Tuning a nanobody against Stage VI sporulation protein F

The starting design is a 120-residue nanobody modelled against a mostly helical surface of Stage VI sporulation protein F, from the Terrabacteria group. Every structure and outcome here is a prediction, with no binding measurements behind it.

Target sequence: MADSSWNNPKMKNIDPRKLAVLMELVKEAQGKPIDKLIPLILSANKKLQAQNLSFTKDESEVLIEILTKNMSPKERARFEMLRKLMSGK

Starting nanobody: QWQLVESGGGLVQAGGSLRLSCTASGFTISGYAMGWYRQTAGNEREWVALIYNDSSALYADSVKGRFTISRDNAKNTVYLQMNSLKPEDTAVYYCTAIRNPGGLSFKVYWGQGTPVTVSS

Folding the sequences together gives this model.
């Protein structure tokens, strides 16, 4: 589960409580179809919000990289579409 | 002020059905993902269903095939049709509106909840 992605400089000062939630999210995401990733990310956000925490922009970028690294271009486009379908607009 | 108000909860026998409604005020739901969570005493809120702004839907495994989420953007309302109810479905059900301001930092806004009791 822990790999070199967690040693990214953008994660060096991450709150340990955030890191625990991120590691759990990545573990739960393994083997899931793309459509199931969004509810998992929402659950992770809920856990952080209960502790008055949230993902920073840098943390989001690292997490997206981790979650999408084995996706095809089509799968990445689907993931991005689902993220956009959640935006107010 | 943004507000989500749930209705339609109550007491129902196992095997029965209920339809929950959630009406938004202060914003239009047409551009937002909407969802339902539920909570039993002493536990964290559990995700139940999500409906995207294009009306495609996702469900938790425990309710798939029994619950249907839908939206009526003209009425600014989201529904949860709950069929084949089980005592395990007993919970307070919360409507949610979901924003993605960017990245993965999703914001979830909550209604006040509507209680559902499924008796055996």
């Amino acid at each position: 589960m822990a790999d070199s992605s967690w040693n990214n400089p953008k994660m060096k000062n991450i709150d340990p409580r955030k890191l625990a939630v991120l590691m759990e999210l990545v573990k739960e995401a393994q083997g899931k179809p793309i459509d199931k990733l969004i509810p998992l990310i929402l659950s992770a956000n809920k856990k952080l919000q209960a502790q008055n925490l949230s993902f920073t922009k840098d943390e989001s970028e690292v997490l997206i990289e981790i979650l999408t690294k084995n996706m095809s271009p089509k799968e990445r486009a689907r993931f991005e579409m689902l993220r956009k379908l959640m935006s107010g607009k | 002020q943004w507000q989500l108000v749930e209705s339609g909860g109550g007491l129902v026998q196992a095997g029965g059905s209920l339809r929950l409604s959630c009406t938004a005020s202060g914003f239009t739901i047409s551009g937002y993902a909407m969802g339902w969570y539920r909570q039993t005493a002493g536990n964290e809120r559990e995700w139940v269903a999500l409906i995207y702004n294009d009306s495609s839907a996702l469900y938790a495994d425990s309710v798939k095939g029994r619950f249907t989420i839908s939206r009526d953007n003209a009425k600014n309302t989201v529904y949860l049709q709950m069929n084949s109810l089980k005592p395990e479905d007993t919970a307070v059900y919360y409507c949610t509106a979901i924003r993605n301001p960017g990245g993965l930092s999703f914001k979830v806004y909550w209604g006040q909840g509507t209680p559902v009791t499924v008796s055996s």

Numbering runs sequentially along each chain, without an antibody scheme. The nanobody's CDR3 loop sets Leu104 and Phe106 against hydrophobic target residues around Ile41, while Tyr52 in CDR2 covers a patch around Leu85 and Met86. The framework rests on the target's Pro39 and Lys46 and forms a salt bridge with Lys36. Each candidate is made from, and compared with, the best design so far, called the baseline.

1. The swap is Phe106 to Ala in CDR3, removing a ring that lies against the target's Ile38, Ile41, Leu42 and Met86. The candidate is inferior by the score. It has no reliably predicted pose, probably because a methyl group cannot cover this hydrophobic patch.

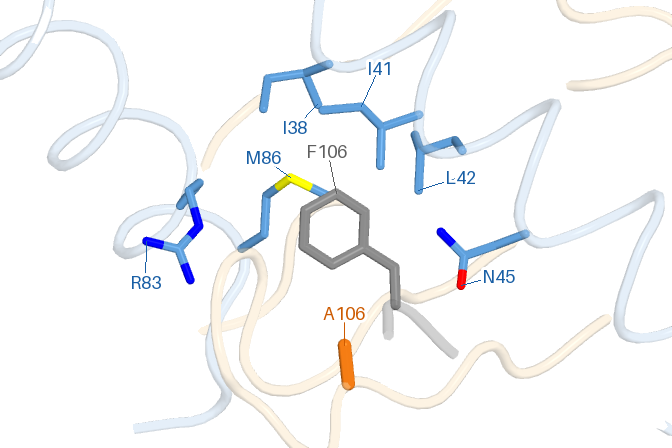
Phe106 to Ala overlaid on the earlier pose, with the old side chain gray, the new one orange and target residues including Ile41 and Leu42 blue. The close-ups each come from a single predicted structure, whose polar contacts are dashed; only those that persist from model to model count as bonds in the text.

2. Phe106 to Asp puts a short acid in place of the same ring. By the score, this is inferior to the baseline. Its placement is uncertain, and burying a charge among nonpolar side chains is likely costly.

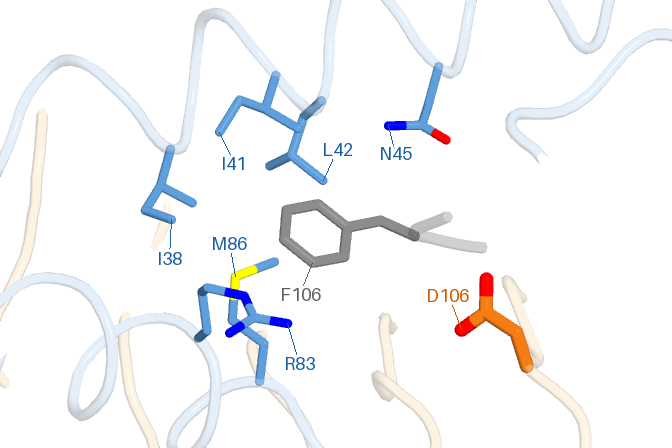
Phe106 to Asp overlaid on the earlier pose, near target Ile41, Leu42 and Met86.

3. Gly103 to Leu and Lys107 to Trp come together in CDR3. The glycine's backbone hydrogen-bonds to the target's Arg83, while the lysine grazes Gln49 and Ser54. The pair is inferior by the score, and no dependable pose emerges. The loop may need glycine's flexibility, but either swap could be responsible.

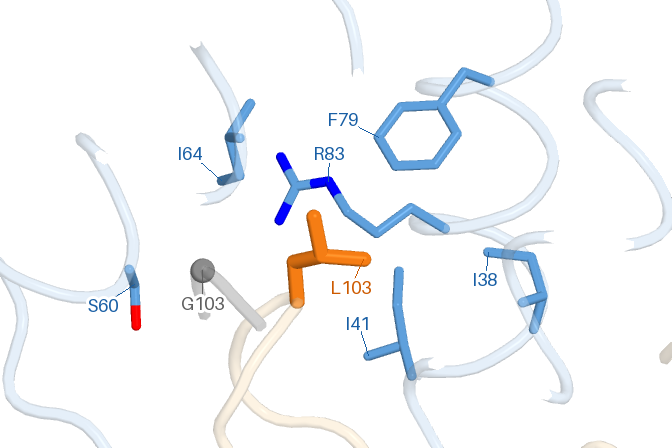
Gly103 to Leu, with target Ile64, Phe79 and Arg83.

4. This candidate combines Gly31 to Thr in CDR1 with Ser105 to Asn in CDR3. The glycine skims the target's Leu85, Ser87 and Gly88, and the serine skims Asn45, Ser54, Phe55 and Ser60. The result is about level with the baseline, which stays. Thr31 remains peripheral, and Asn105 settles against Ser54 and Phe55 without evident gain.

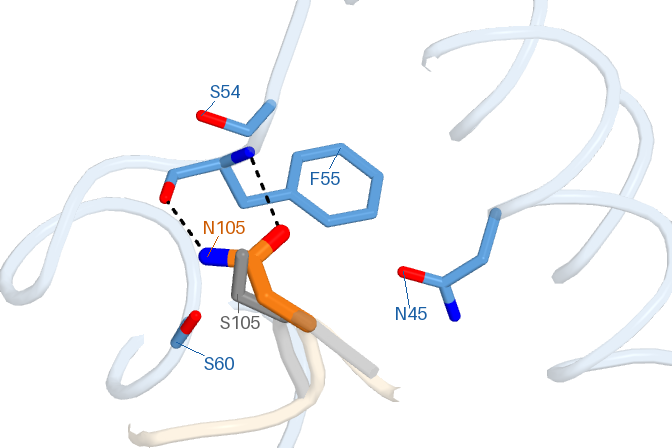
Ser105 to Asn, with target Asn45, Ser54, Phe55 and Ser60.

5. Asp54 to Val changes a CDR2 residue that leans on the target's Leu85. The score hardly moves, so the swap is dropped. Val54 has no steady contact, and the binder's Tyr37 leaves the target's Lys46, suggesting that neither lost contact is decisive.

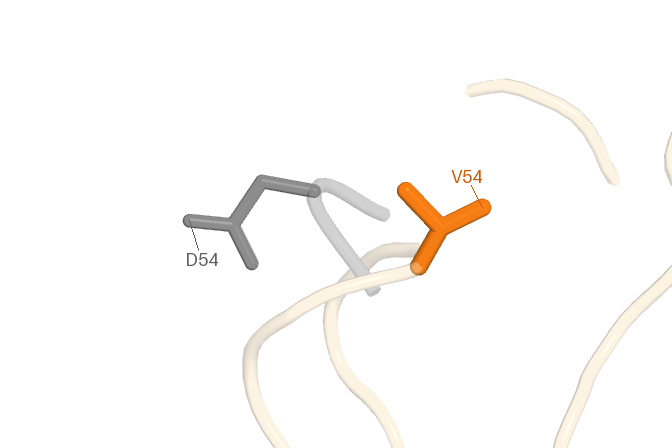
Asp54 to Val, with the old binder overlaid on the new pose and no target residue close enough to draw.

6. Phe106 to Val trades the ring beside the target's Ile41 and Leu42 for a small branched group. It proves inferior by the score. With no trustworthy pose, the likely reading is that valine is suitably nonpolar but too short.

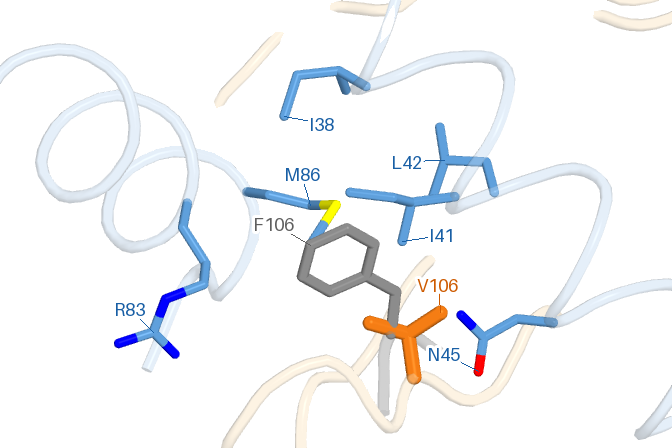
Phe106 to Val, with target Ile38, Ile41, Leu42 and Met86.

7. Ser105 to Pro and Phe106 to Tyr alter CDR3 neighbours, one lightly touching the target and the other seated on its hydrophobic patch. Together they are inferior by the score, and the pose is unresolved. Proline restricts the backbone and tyrosine adds a polar hydroxyl, but their effects cannot be separated here.

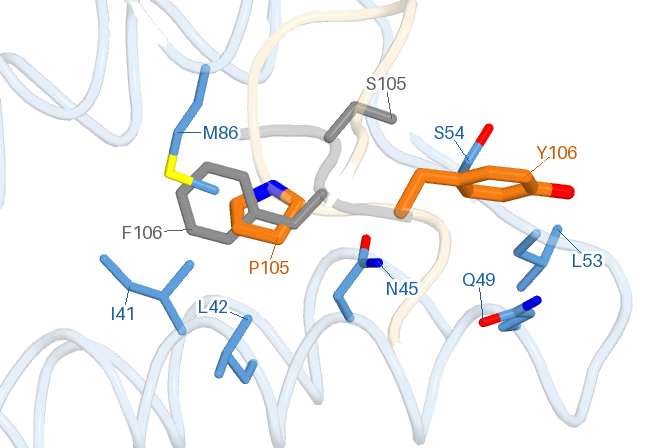
Ser105 to Pro and Phe106 to Tyr, with target Leu42, Asn45 and Ser54.

8. Asn100 to Leu replaces a CDR3 residue that hydrogen-bonds to the backbone of the target's Arg83 and, through its own backbone, to Met86 and Ser87. The score rates it inferior. No firm pose is predicted, perhaps because leucine's side chain cannot form hydrogen bonds to steady the loop.

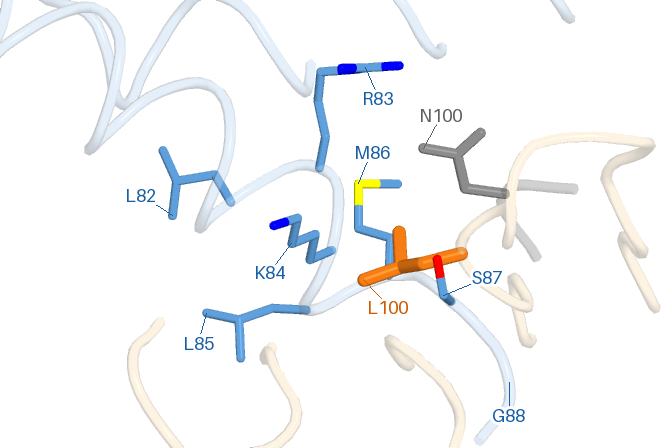
Asn100 to Leu overlaid on the earlier pose, near target Arg83, Met86 and Ser87.

9. Phe106 to Leu offers a large aliphatic group where the ring meets the target's Ile41, Leu42 and Met86. This candidate is inferior by the score and cannot be placed with confidence. Hydrophobicity alone seems insufficient, so the ring's size and flat shape probably matter.

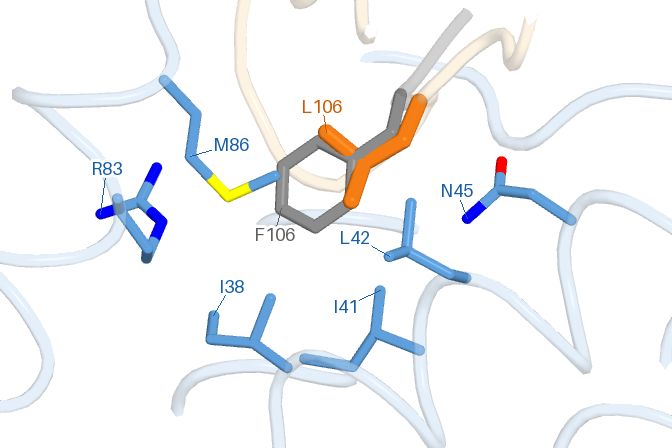
Phe106 to Leu, with target Ile41, Leu42 and Met86.

10. Gly31 to Asn adds a polar side chain where CDR1 brushes the target's Leu85, Ser87 and Gly88. It scores about the same, and the baseline stands. Asn31 only grazes Ser87, Gly88 and Lys89, apparently too far out to matter.

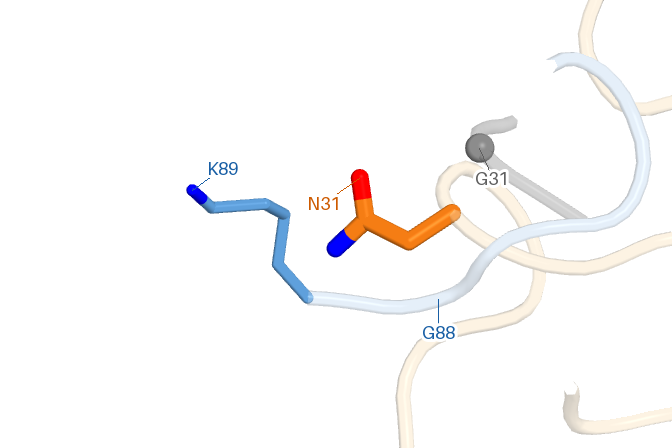
Gly31 to Asn, with target Gly88 and Lys89.

11. Leu104 to Asn changes the CDR3 side chain nestled against the target's Ile41, Leu63 and Ile64. The outcome is inferior by the score, without a reliable pose. Asparagine is similar in size, so its polarity is the likely mismatch.

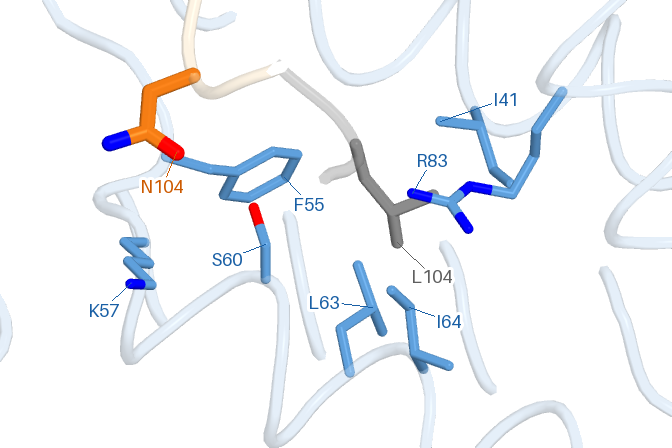
Leu104 to Asn overlaid on the earlier pose, near target Ile41, Leu63 and Ile64.

12. Val108 to Met changes a CDR3 residue in glancing contact with the target's Leu42 and Gln49. The candidate is far superior by the score and becomes the baseline. Met108 lies against Leu42 and Lys46, and its backbone hydrogen-bonds to Gln49. The longer, flexible side chain probably fills space that valine cannot reach.

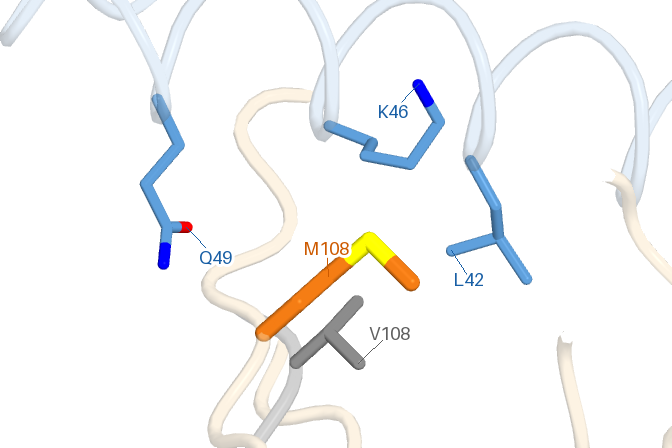
Val108 to Met, with target Leu42, Lys46 and Gln49.

13. Tyr52 to Val replaces the CDR2 ring covering the target's Ile38, Leu82, Leu85 and Met86. Against the new baseline, it is inferior by the score. Val52 keeps all but Ile38. The binder's Asn100 gains a backbone bond to Met86, but Asn53 loses its bond to Leu85, and Tyr37 and Arg45 leave the target's Lys46. The ring may help seat the whole nanobody.

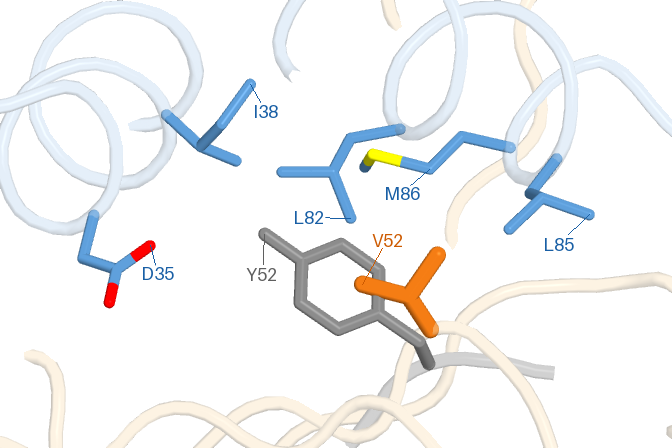
Tyr52 to Val, with target Ile38, Leu82, Leu85 and Met86.

14. Ser105 to Tyr exchanges a serine that now hydrogen-bonds to the backbone of the target's Phe55. By the score, the result is far inferior. Tyr105 loses that bond and only skims the surface. Among other shifts, the binder's Asn53 loses its bond to the target's Ser87. Tyrosine may be too long to settle here.

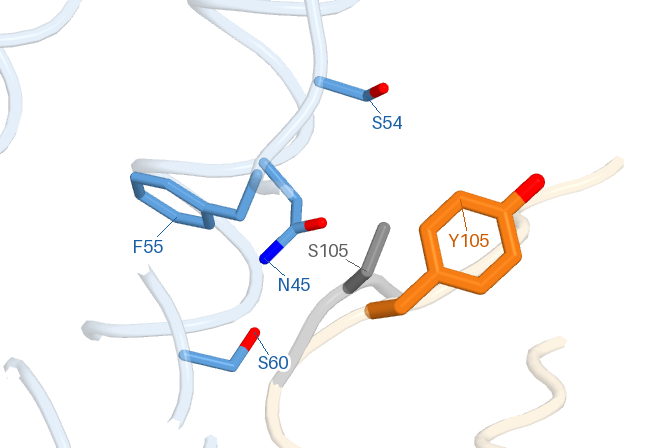
Ser105 to Tyr, with target Asn45, Ser54, Phe55 and Ser60.

15. Asn53 to Thr and Tyr59 to Gln arrive together in CDR2. The asparagine hydrogen-bonds to the target's backbone at Leu85 and Ser87, and the tyrosine's backbone bonds to Lys36. The pair is superior by the score and joins Met108 in the baseline. Thr53 drops the Ser87 bond but adds a backbone-to-backbone bond with Leu85 and rests against Ser87 and Gly88, while Gln59 keeps the Lys36 bond. The binder's Ala33 and Tyr37 gain bonds to the target's Met86 and Ser43, and its Lys64 no longer sits near the like-charged Lys36. A closer fit may explain the gain, though neither swap can be credited alone.

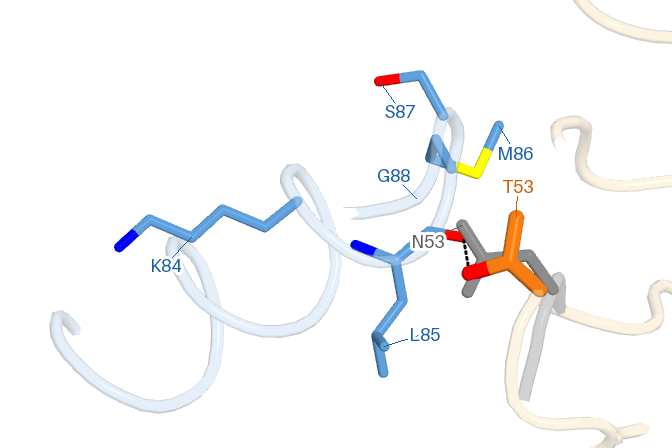
Asn53 to Thr, with target Leu85, Met86, Ser87 and Gly88.

16. Ser105 to Pro, this time alone, replaces the serine that touches and bonds to the target's Phe55. It is inferior by the score. Pro105 keeps the touch without the bond, and the binder's Leu104 and Phe106 both give up contacts with the target's Asn45, suggesting a distorted loop.

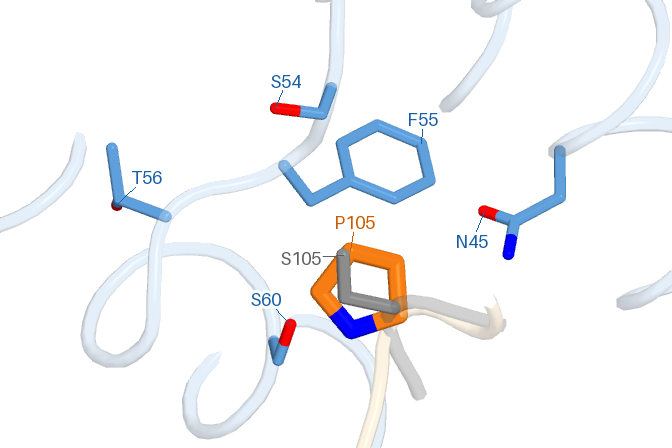
Ser105 to Pro, with target Asn45, Ser54 and Phe55.

17. Ser105 to His substitutes a polar ring for that same serine beside the target's Phe55. The score is essentially unchanged, and serine stays. His105 rests on the target's Ser54 instead, which may offset the lost bond.

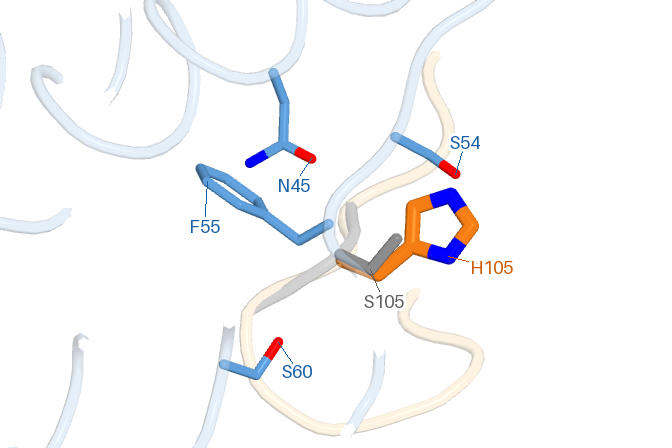
Ser105 to His, with target Ser54, Phe55 and Ser60.

18. Phe106 to Asn puts an amide where the ring now meets the target's Ile41, Leu42, Asn45 and Met86. The candidate is far inferior by the score. Asn106 adds a hydrogen bond to Asn45 but loses Ile41 and Met86, and the binder's Ser105 lets go of Phe55. The new bond apparently cannot repay the lost hydrophobic contact.

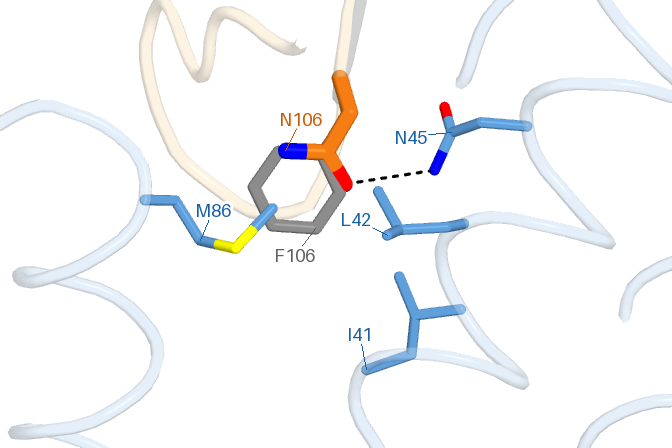
Phe106 to Asn, with target Ile41, Leu42, Asn45 and Met86.

The best design is candidate 15, carrying Asn53 to Thr, Tyr59 to Gln and Val108 to Met. It is far superior to the start by the score, and its interface is confidently predicted.

Final nanobody: QWQLVESGGGLVQAGGSLRLSCTASGFTISGYAMGWYRQTAGNEREWVALIYTDSSALQADSVKGRFTISRDNAKNTVYLQMNSLKPEDTAVYYCTAIRNPGGLSFKMYWGQGTPVTVSS

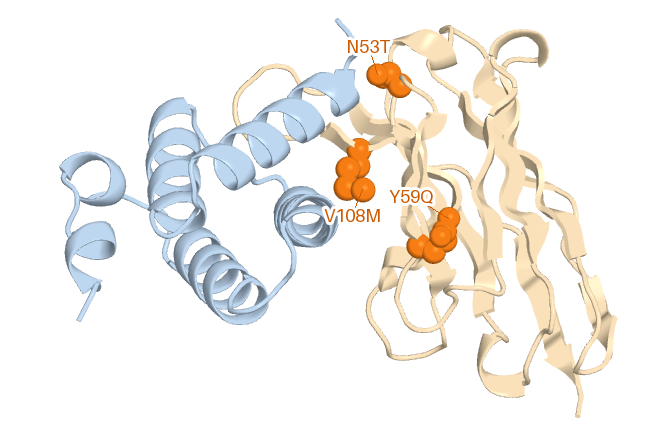
The final complex, with the target pale blue, the binder pale orange and side chains that differ from the start as orange spheres.

Against this target, the predictions favor a binder that covers the helices with well-fitted hydrophobic side chains: a phenyl ring at 106, leucine at 104, methionine's reach at 108 and tyrosine's bulk at 52. Around these, they favor compact polar residues that bond to the target's backbone, namely Asn100, Ser105 and Thr53, the last tested only alongside Gln59.

They argue against shrinking binder positions 52 or 106, making 104 or 106 polar, or placing leucine at 100. Position 105 tolerates histidine, and apparently asparagine, but disfavors proline and tyrosine. Leu103 with Trp107 is also best avoided, while the swaps tried at the edge positions 31 and 54 make little predicted difference.